The target is a bacterial inorganic diphosphatase.

Target sequence: MNIPSKYWDFLTRLVTGSEIVIDRPKGSAHPRYPDFVYPLDYGYLKNTRSSDGDEVDVWLGSLNDKNINGIICTADIEDRDVEIKLLLGCTIEEIVMIIDIHNQGTQAAFFIAH

Starting minibinder: LPPFLYGFNISQLRRGIKFIRARLADKRRPLSPSLRRQWEDFLRDVEAVLQQKVDAGFGPNDNQ

Here is the predicted structure of the unmutated complex.
């Protein structure tokens, strides 16, 4: 799959031009599914819009450089929702963990590497 | 090969490979055939970048 470099460039500009807000810190429980504990910081890019009207979601990894690793494309048959989430500064282990998380229960996903 | 992989040193690549292999081998949490293929393809890419860095003579913690 050949994703145009302009797409990645513009995502990078959104990331560098936006405040990253972590509202689900590593170790916190999901507000609706309390058995799920966030293994990494999860949040959003402030003052952005996704297709559902909310801000663009991000997974924030443990690396110092918060470069875009890629995007994960999720589909949830229970929530009836399709989303794209950015992976920033993730190690290889963290990327694999995130892919696994988004392929459980009523959710399916695939990762597109930058 | 994905450009972001070249930002990892040999130590990070080896750790990632070990993690992916452990997950692929985990019979308690089996992967669907299509998800297994995604992980195997990703593993192959990580292994390829590792080999390039080893062939180029980088130390385990050297940056590219």
């Amino acid at each position: 799959m050949n994703i145009p470099s302009k797409y990645w460039d513009f995502l990078t500009r959104l990331v560098t031009g936006s405040e990253i807000v972590i509202d689900r810190p590593k170790g916190s429980a999901h507000p609706r599914y309390p058995d799920f504990v966030y293994p990494l910081d999860y949040g959003y890019l402030k003052n952005t819009r996704s297709s559902d009207g909310d801000e663009v979601d991000v997974w924030l990894g443990s690396l110092n450089d918060k470069n875009i690793n890629g995007i994960i494309c999720t589909a949830d048959i229970e929530d009836r929702d399709v989303e794209i989430k950015l992976l920033l500064g993730c190690t290889i282990e963290e990327i694999v963990m995130i892919i696994d998380i988004h392929n459980q229960g009523t959710q399916a996903a695939f990762f597109i590497a930058h | 090969l994905p450009p972001f992989l070249y930002g990892f040193n040999i130590s990070q690549l080896r750790r990632g490979i070990k993690f992916i292999r452990a997950r692929l081998a985990d019979k308690r949490r089996p992967l669907s055939p299509s998800l297994r293929r995604q992980w195997e393809d990703f593993l192959r890419d990580v292994e390829a970048v590792l080999q390039q860095k080893v062939d180029a003579g980088f130390g385990p913690n050297d940056n590219q």

All structures and changes in binding described here are computed predictions, not laboratory measurements.

What does Phe4Tyr/Gly16Tyr do to the starting binder? Predicted affinity is far lower, so the starting design remains the parent. Its Phe4 rests against target Asn69, Ile95 and Ala113, while Gly16 lies just within reach of target Ile92 and Glu93. A ring in place of glycine may crowd that helix, but the mutant cannot be placed reliably, so the cause is uncertain.

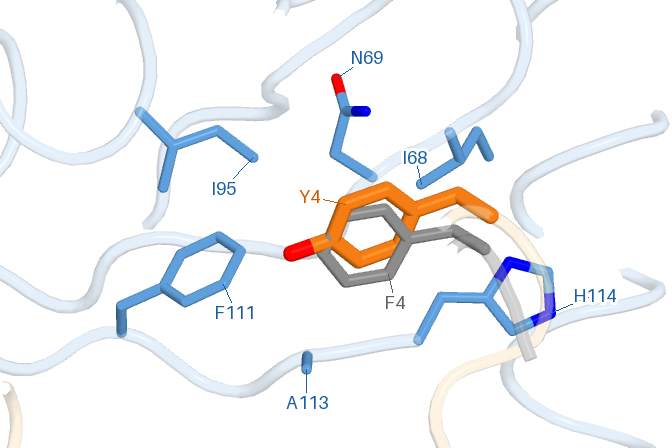
Phe4Tyr near target Asn69, Ile95 and Ala113, with the old side chain gray, the new one orange and target residues blue. Only one of the repeated predictions is pictured each time, with dashes for its possible hydrogen bonds; a bond that most other predictions lack is treated as absent in the text.

How does Leu31Pro/Gln38Ile fare? It comes out far ahead in the prediction and becomes the parent. In the binder's third helix, Gln38 lies against target Phe110, whereas Ile38 meets target Ile99, a good hydrophobic match. Binder Leu35 gains contact with target Ile99 and Asp100, and Trp39 hydrogen-bonds to the backbone of target Val96. Pro31 has no lasting target contact but may stiffen its loop, so either mutation could contribute.

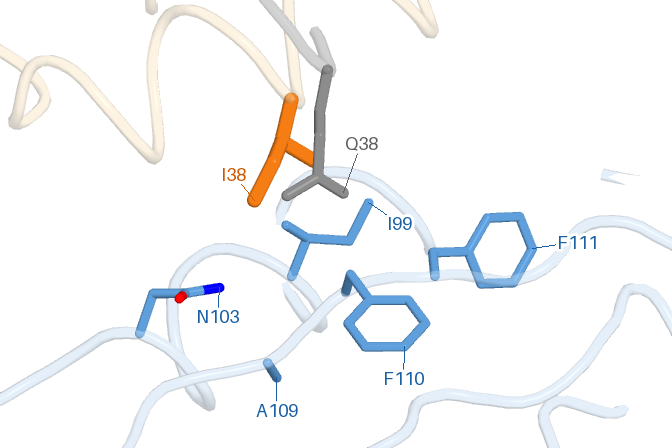
Gln38Ile beside target Ile99 and Phe110.

What follows from Phe4Trp/Ile20Leu? The pair is predicted to be very damaging and is dropped. Trp4 keeps most of phenylalanine's neighbors and hydrogen-bonds to the backbone of target Asn69, while Leu20 meets target Val96 as isoleucine does. Farther off, binder Leu35 and Trp39 lose the contacts they have just gained, suggesting that the new shapes shift how the binder sits.

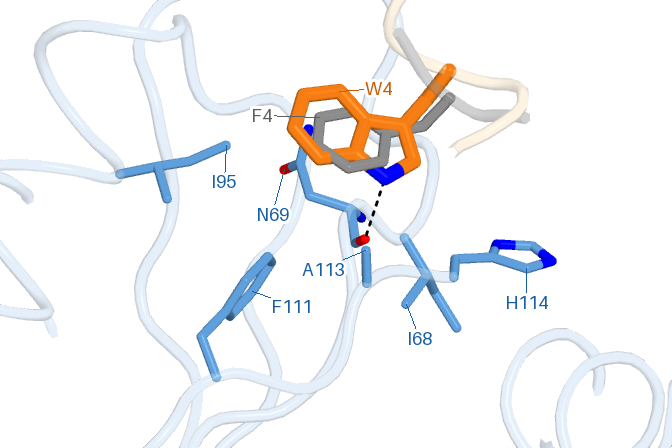
Phe4Trp among target Asn69, Ile95, Phe111 and His114.

Does Arg23Lys/Phe42Leu make a difference? Predicted affinity is about the same, and the parent stays. Lys23 preserves arginine's salt bridge to target Asp100 and also reaches target Val96. Phe42 covers target Ile92, Ile95 and Val96, while the smaller Leu42 only grazes Val96. The ring may therefore matter less than its contacts imply, unless lysine offsets its loss.

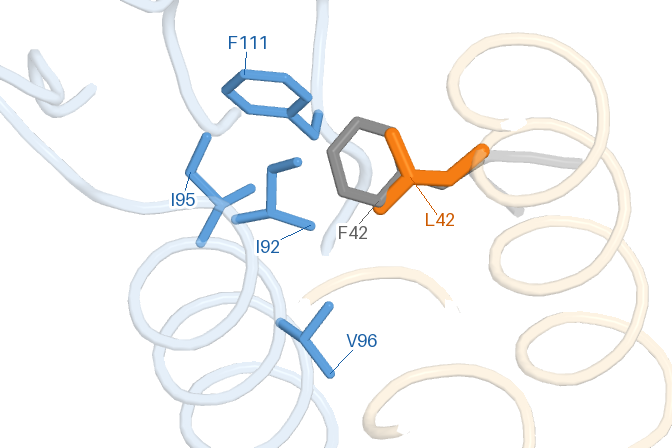
Phe42Leu facing target Ile92, Ile95 and Val96.

What about Pro3His/Arg23Leu? It is predicted to be tolerated, with no real gain, and is not kept. Where Pro3 leans on target His114, His3 forms a hydrogen bond with it, backbone to backbone. Uncharged Leu23 gives up the salt bridge to target Asp100, and binder Arg29 loses its own. Either these bridges add little or the new bond compensates.

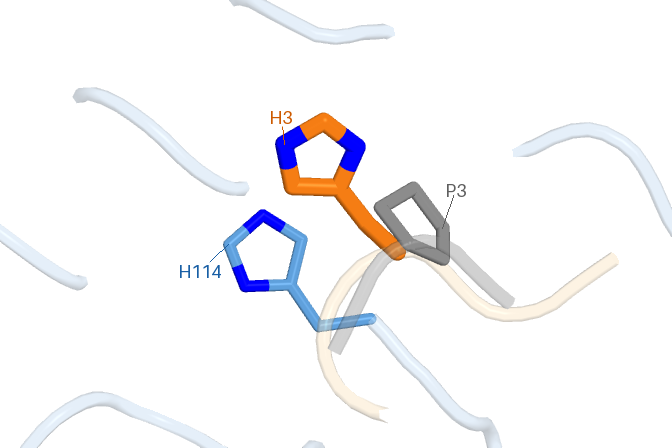
Pro3His next to target His114.

How does Phe4Leu/Leu35Tyr compare with the parent? It underperforms in silico and is set aside. Leu4 loses target Ala113 but makes a backbone hydrogen bond with target His114. Tyr35 leaves target Ile99 and Asp100 to hydrogen-bond with Asn103 and the backbone of Ala109. Meanwhile binder Leu5, Phe8 and Ile38 part from target Ile92, Leu63 and Ile99, respectively. The added hydrogen bonds may not repay the lost hydrophobic packing.

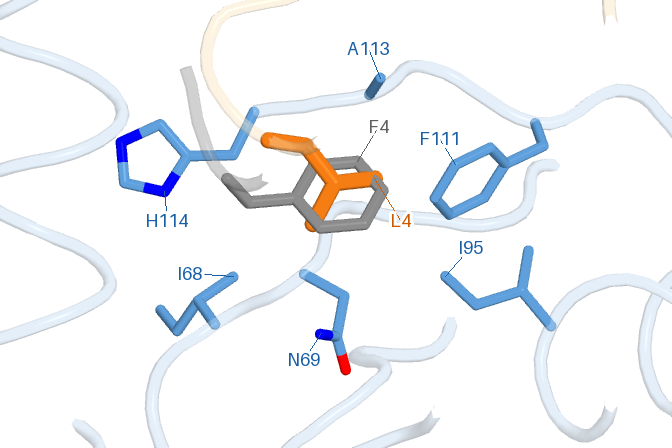
Phe4Leu with target Asn69, Ile95, Phe111 and His114.

What happens with Pro31Ile/Ile38Gln? Predicted affinity is lower, so Pro31 and Ile38 stay. Gln38 returns to target Phe110, and neither it nor binder Leu35 holds target Ile99. Position 31 has no stable target contact with either side chain. This fits a preference for a nonpolar residue at 38, although losing proline's loop restraint could also matter.

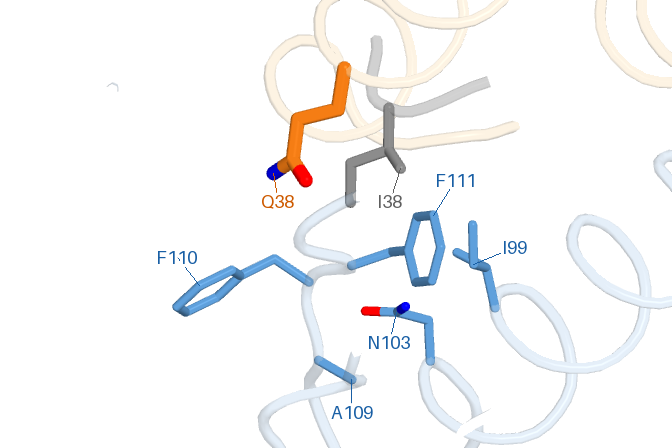
Ile38Gln beside target Ile99 and Phe110.

Where does Arg29Met/Leu35Glu land? It comes out far behind in the prediction and is discarded. Met29 cannot replace arginine's salt bridge to target Asp100 and only brushes target Gln104. Glu35 contacts target Asn103 in place of Ile99 and Asp100. Removing a positive charge and adding a negative one near that aspartate plausibly causes repulsion, on top of the lost leucine packing.

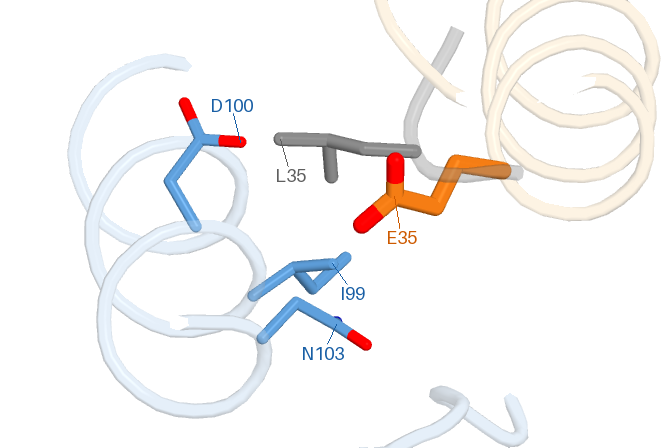
Leu35Glu near target Ile99, Asp100 and Asn103.

What is the effect of Phe4Lys/Arg23Lys? This mutant outperforms the parent in silico and replaces it. Lys4 gives up phenylalanine's contacts with target Asn69, Ile95, Phe111 and Ala113, but its backbone and that of binder Leu5 hydrogen-bond to the backbone of target His114. Binder Trp39 and Phe42 gain target Ile99 and Phe111, respectively, while Lys23 makes no bridge to target Asp100. The benefit may come from a repositioned N-terminus more than from either lysine's charge.

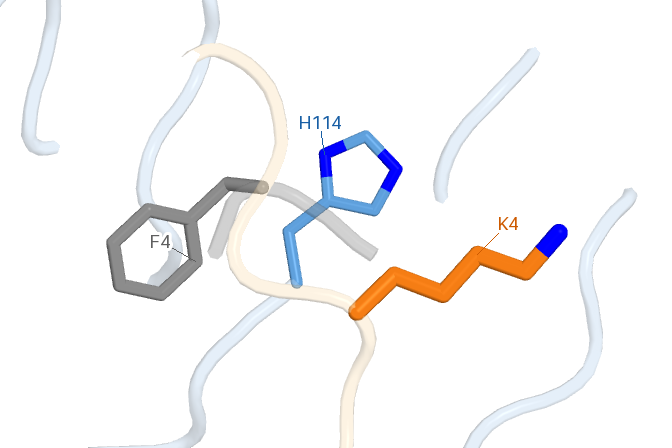
Phe4Lys by target His114, with the old binder laid onto the new pose.

How does the new parent take Ile20Trp/Lys23Phe? Predicted affinity is much lower, and neither mutation is kept. Trp20 still meets target Val96, while Phe23 sets a nonpolar ring against the charged target Asp100. Binder Leu35 loses that aspartate, and Leu5 loses its bond to target His114. Two large rings a turn apart on the second helix may be hard to accommodate.

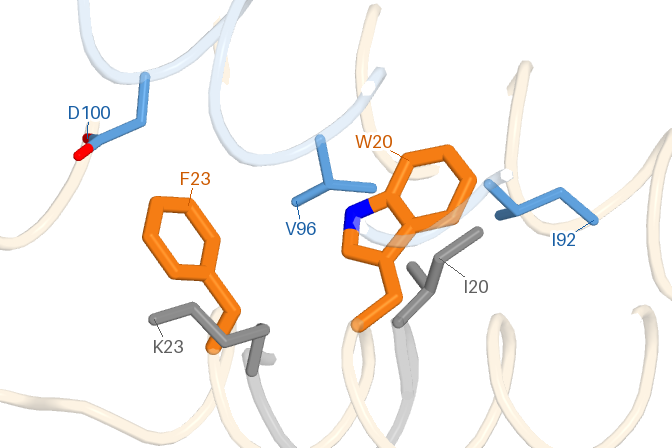
Ile20Trp/Lys23Phe opposite target Ile92, Val96 and Asp100.

And Pro3Phe/Lys4Met? The pair is predicted to be advantageous and is carried forward. Met4 settles among target Asn69, Ile95, Phe111, Ala113 and His114 while keeping the backbone bond to His114. Phe3 lies against that histidine and also bonds to its backbone, and binder Lys23 now bridges to target Asp100. Flexible, nonpolar methionine seems to allow packing and backbone pairing together, though Phe3 may share the credit.

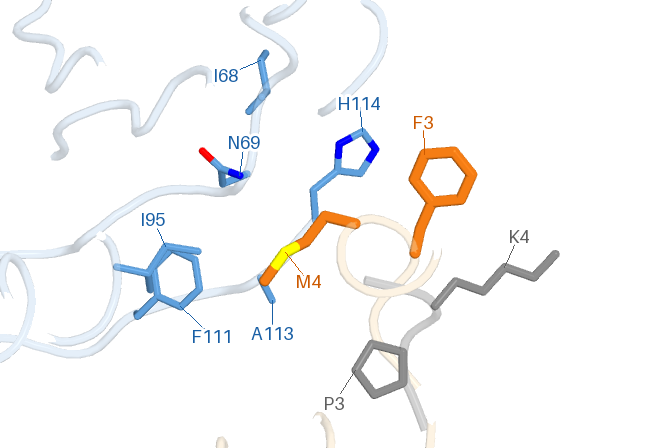
Pro3Phe/Lys4Met near target Ile95, Phe111 and His114, with the old binder laid onto the new pose.

What does Gln12Arg/Ile20Lys bring? It underperforms severely in silico, leaving the parent in place. In the parent, Gln12 skims target Leu63 and Ile92, and Ile20 sits against target Val96. The mutant has no dependable bound structure to inspect, but placing charges against this hydrophobic surface is a likely cost.

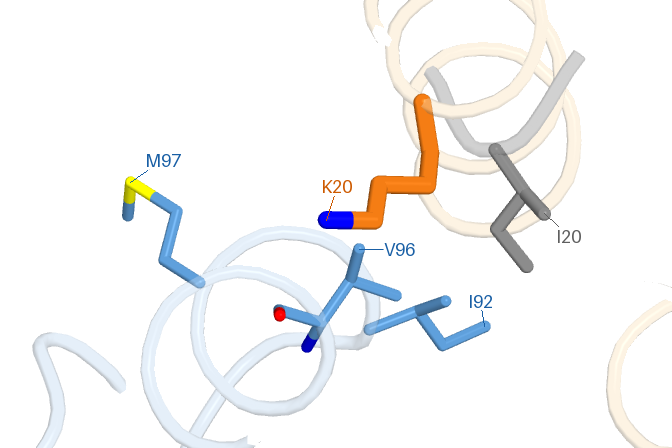
Ile20Lys near target Ile92, Val96 and Met97, with the mutant laid onto the parent's pose.

Does Ile38Met/Phe42Gly shift the balance? It comes out roughly level in the prediction, and the parent is retained. Met38 contacts target Phe110 instead of Ile99, which binder Trp39 picks up. Gly42 loses all of the ring's contacts with target Ile92, Ile95 and Val96. The contacts do not explain why so large a deletion costs so little.

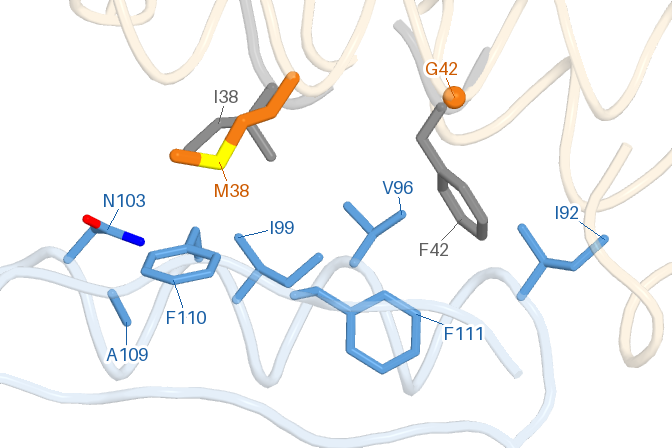
Ile38Met/Phe42Gly across from target Ile92, Val96, Ile99 and Phe110.

How does Phe3Leu/Met4Phe perform? Predicted affinity is lower, so the parent stands. Leu3 keeps the backbone bond to target His114 but no longer rests against that residue. Phe4 occupies much the same patch as methionine, yet loses both packing and hydrogen bonding with His114. A looser hold on the end of the target chain may account for the decline.

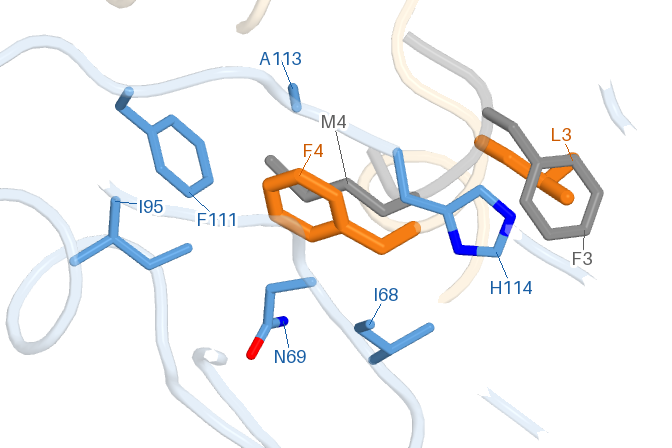
Phe3Leu/Met4Phe around target Ile95, Ala113 and His114.

What comes of Gln12Ser/Phe42Asp? It is predicted to be damaging and is not adopted. Ser12, like glutamine, makes only glancing contact. Asp42 loses target Ile92, Ile95 and Val96, and binder Ile38 and Val46 lose target Ile99 and Ile92, respectively. Since mutants with leucine or glycine at 42 are tolerated, a charge beside this nonpolar surface is a likelier cause than the missing ring.

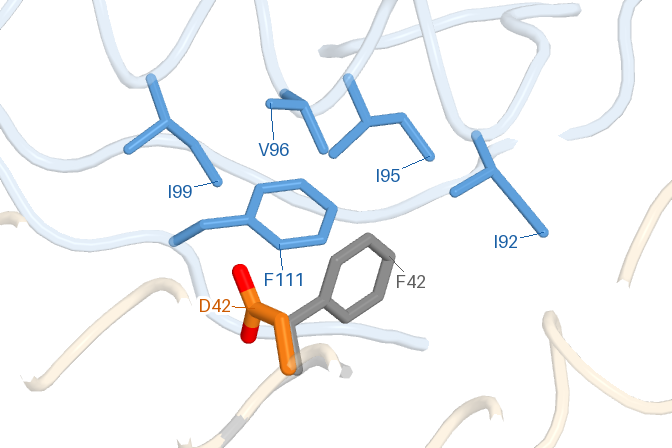
Phe42Asp facing target Ile92, Ile95, Val96 and Ile99.

Where does Met4Phe/Lys23Arg leave the design? It comes out behind in the prediction, and the parent is kept. Arg23 forms the same salt bridge to target Asp100 as lysine, whereas Phe4 again loses methionine's packing and backbone bond with target His114. Both mutants carrying Met4Phe decline, which points to position 4, although that mutation is never tested alone.

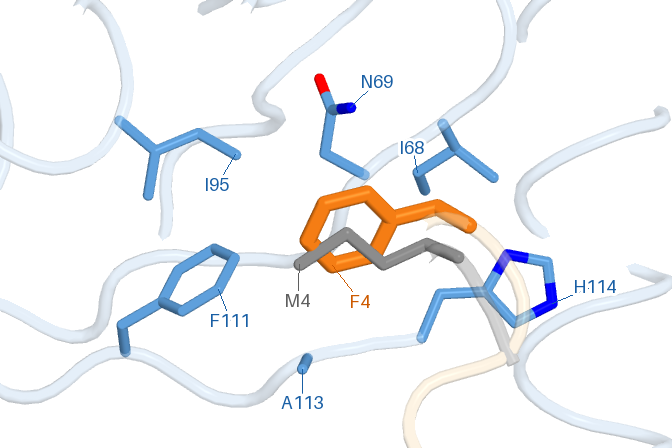
Met4Phe among target Asn69, Ile95, Phe111 and His114.

The best design overall is Pro3Phe/Phe4Met/Arg23Lys/Leu31Pro/Gln38Ile, with a confidently modelled interface and far higher predicted affinity than the start.

Its sequence: LPFMLYGFNISQLRRGIKFIRAKLADKRRPPSPSLRRIWEDFLRDVEAVLQQKVDAGFGPNDNQ

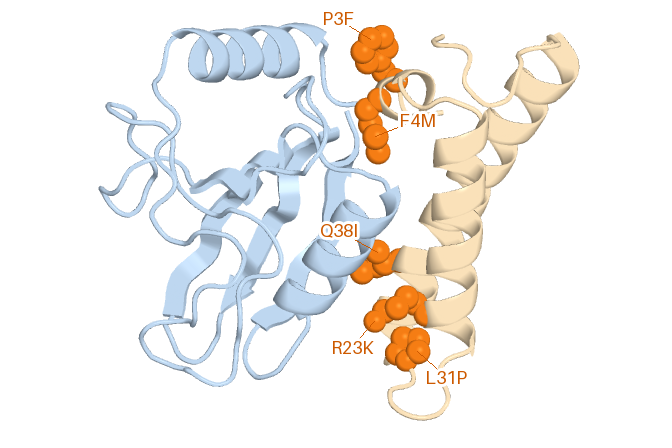
The final complex, with the target pale blue, the binder pale orange and side chains that differ from the start as orange spheres.

The predictions favor a binder that covers the target's helical strip of Ile92, Ile95, Val96 and Ile99 with nonpolar side chains, here Leu5, Phe8, Phe19, Ile20, Ile38, Trp39, Phe42 and Val46. Binder Ile38 does well together with Pro31, and Ile20 and Leu35 are best kept, since every paired change involving them falls behind. Position 42 can be smaller, but is better left uncharged.

At the binder's N-terminus, the predictions favor Phe3 with a flexible, hydrophobic Met4, which fills the patch around target Ile95 and Phe111 while both backbones pair with target His114. Binder Arg15 complements target Glu93, and Lys23 and Arg29 complement target Asp100, though the bridges to Asp100 appear dispensable in some settings. Judging from paired mutations, the binder features to avoid are aromatic rings at 4, bulk at 16 or 20, charge at 20 or 42, and an acidic residue near target Asp100.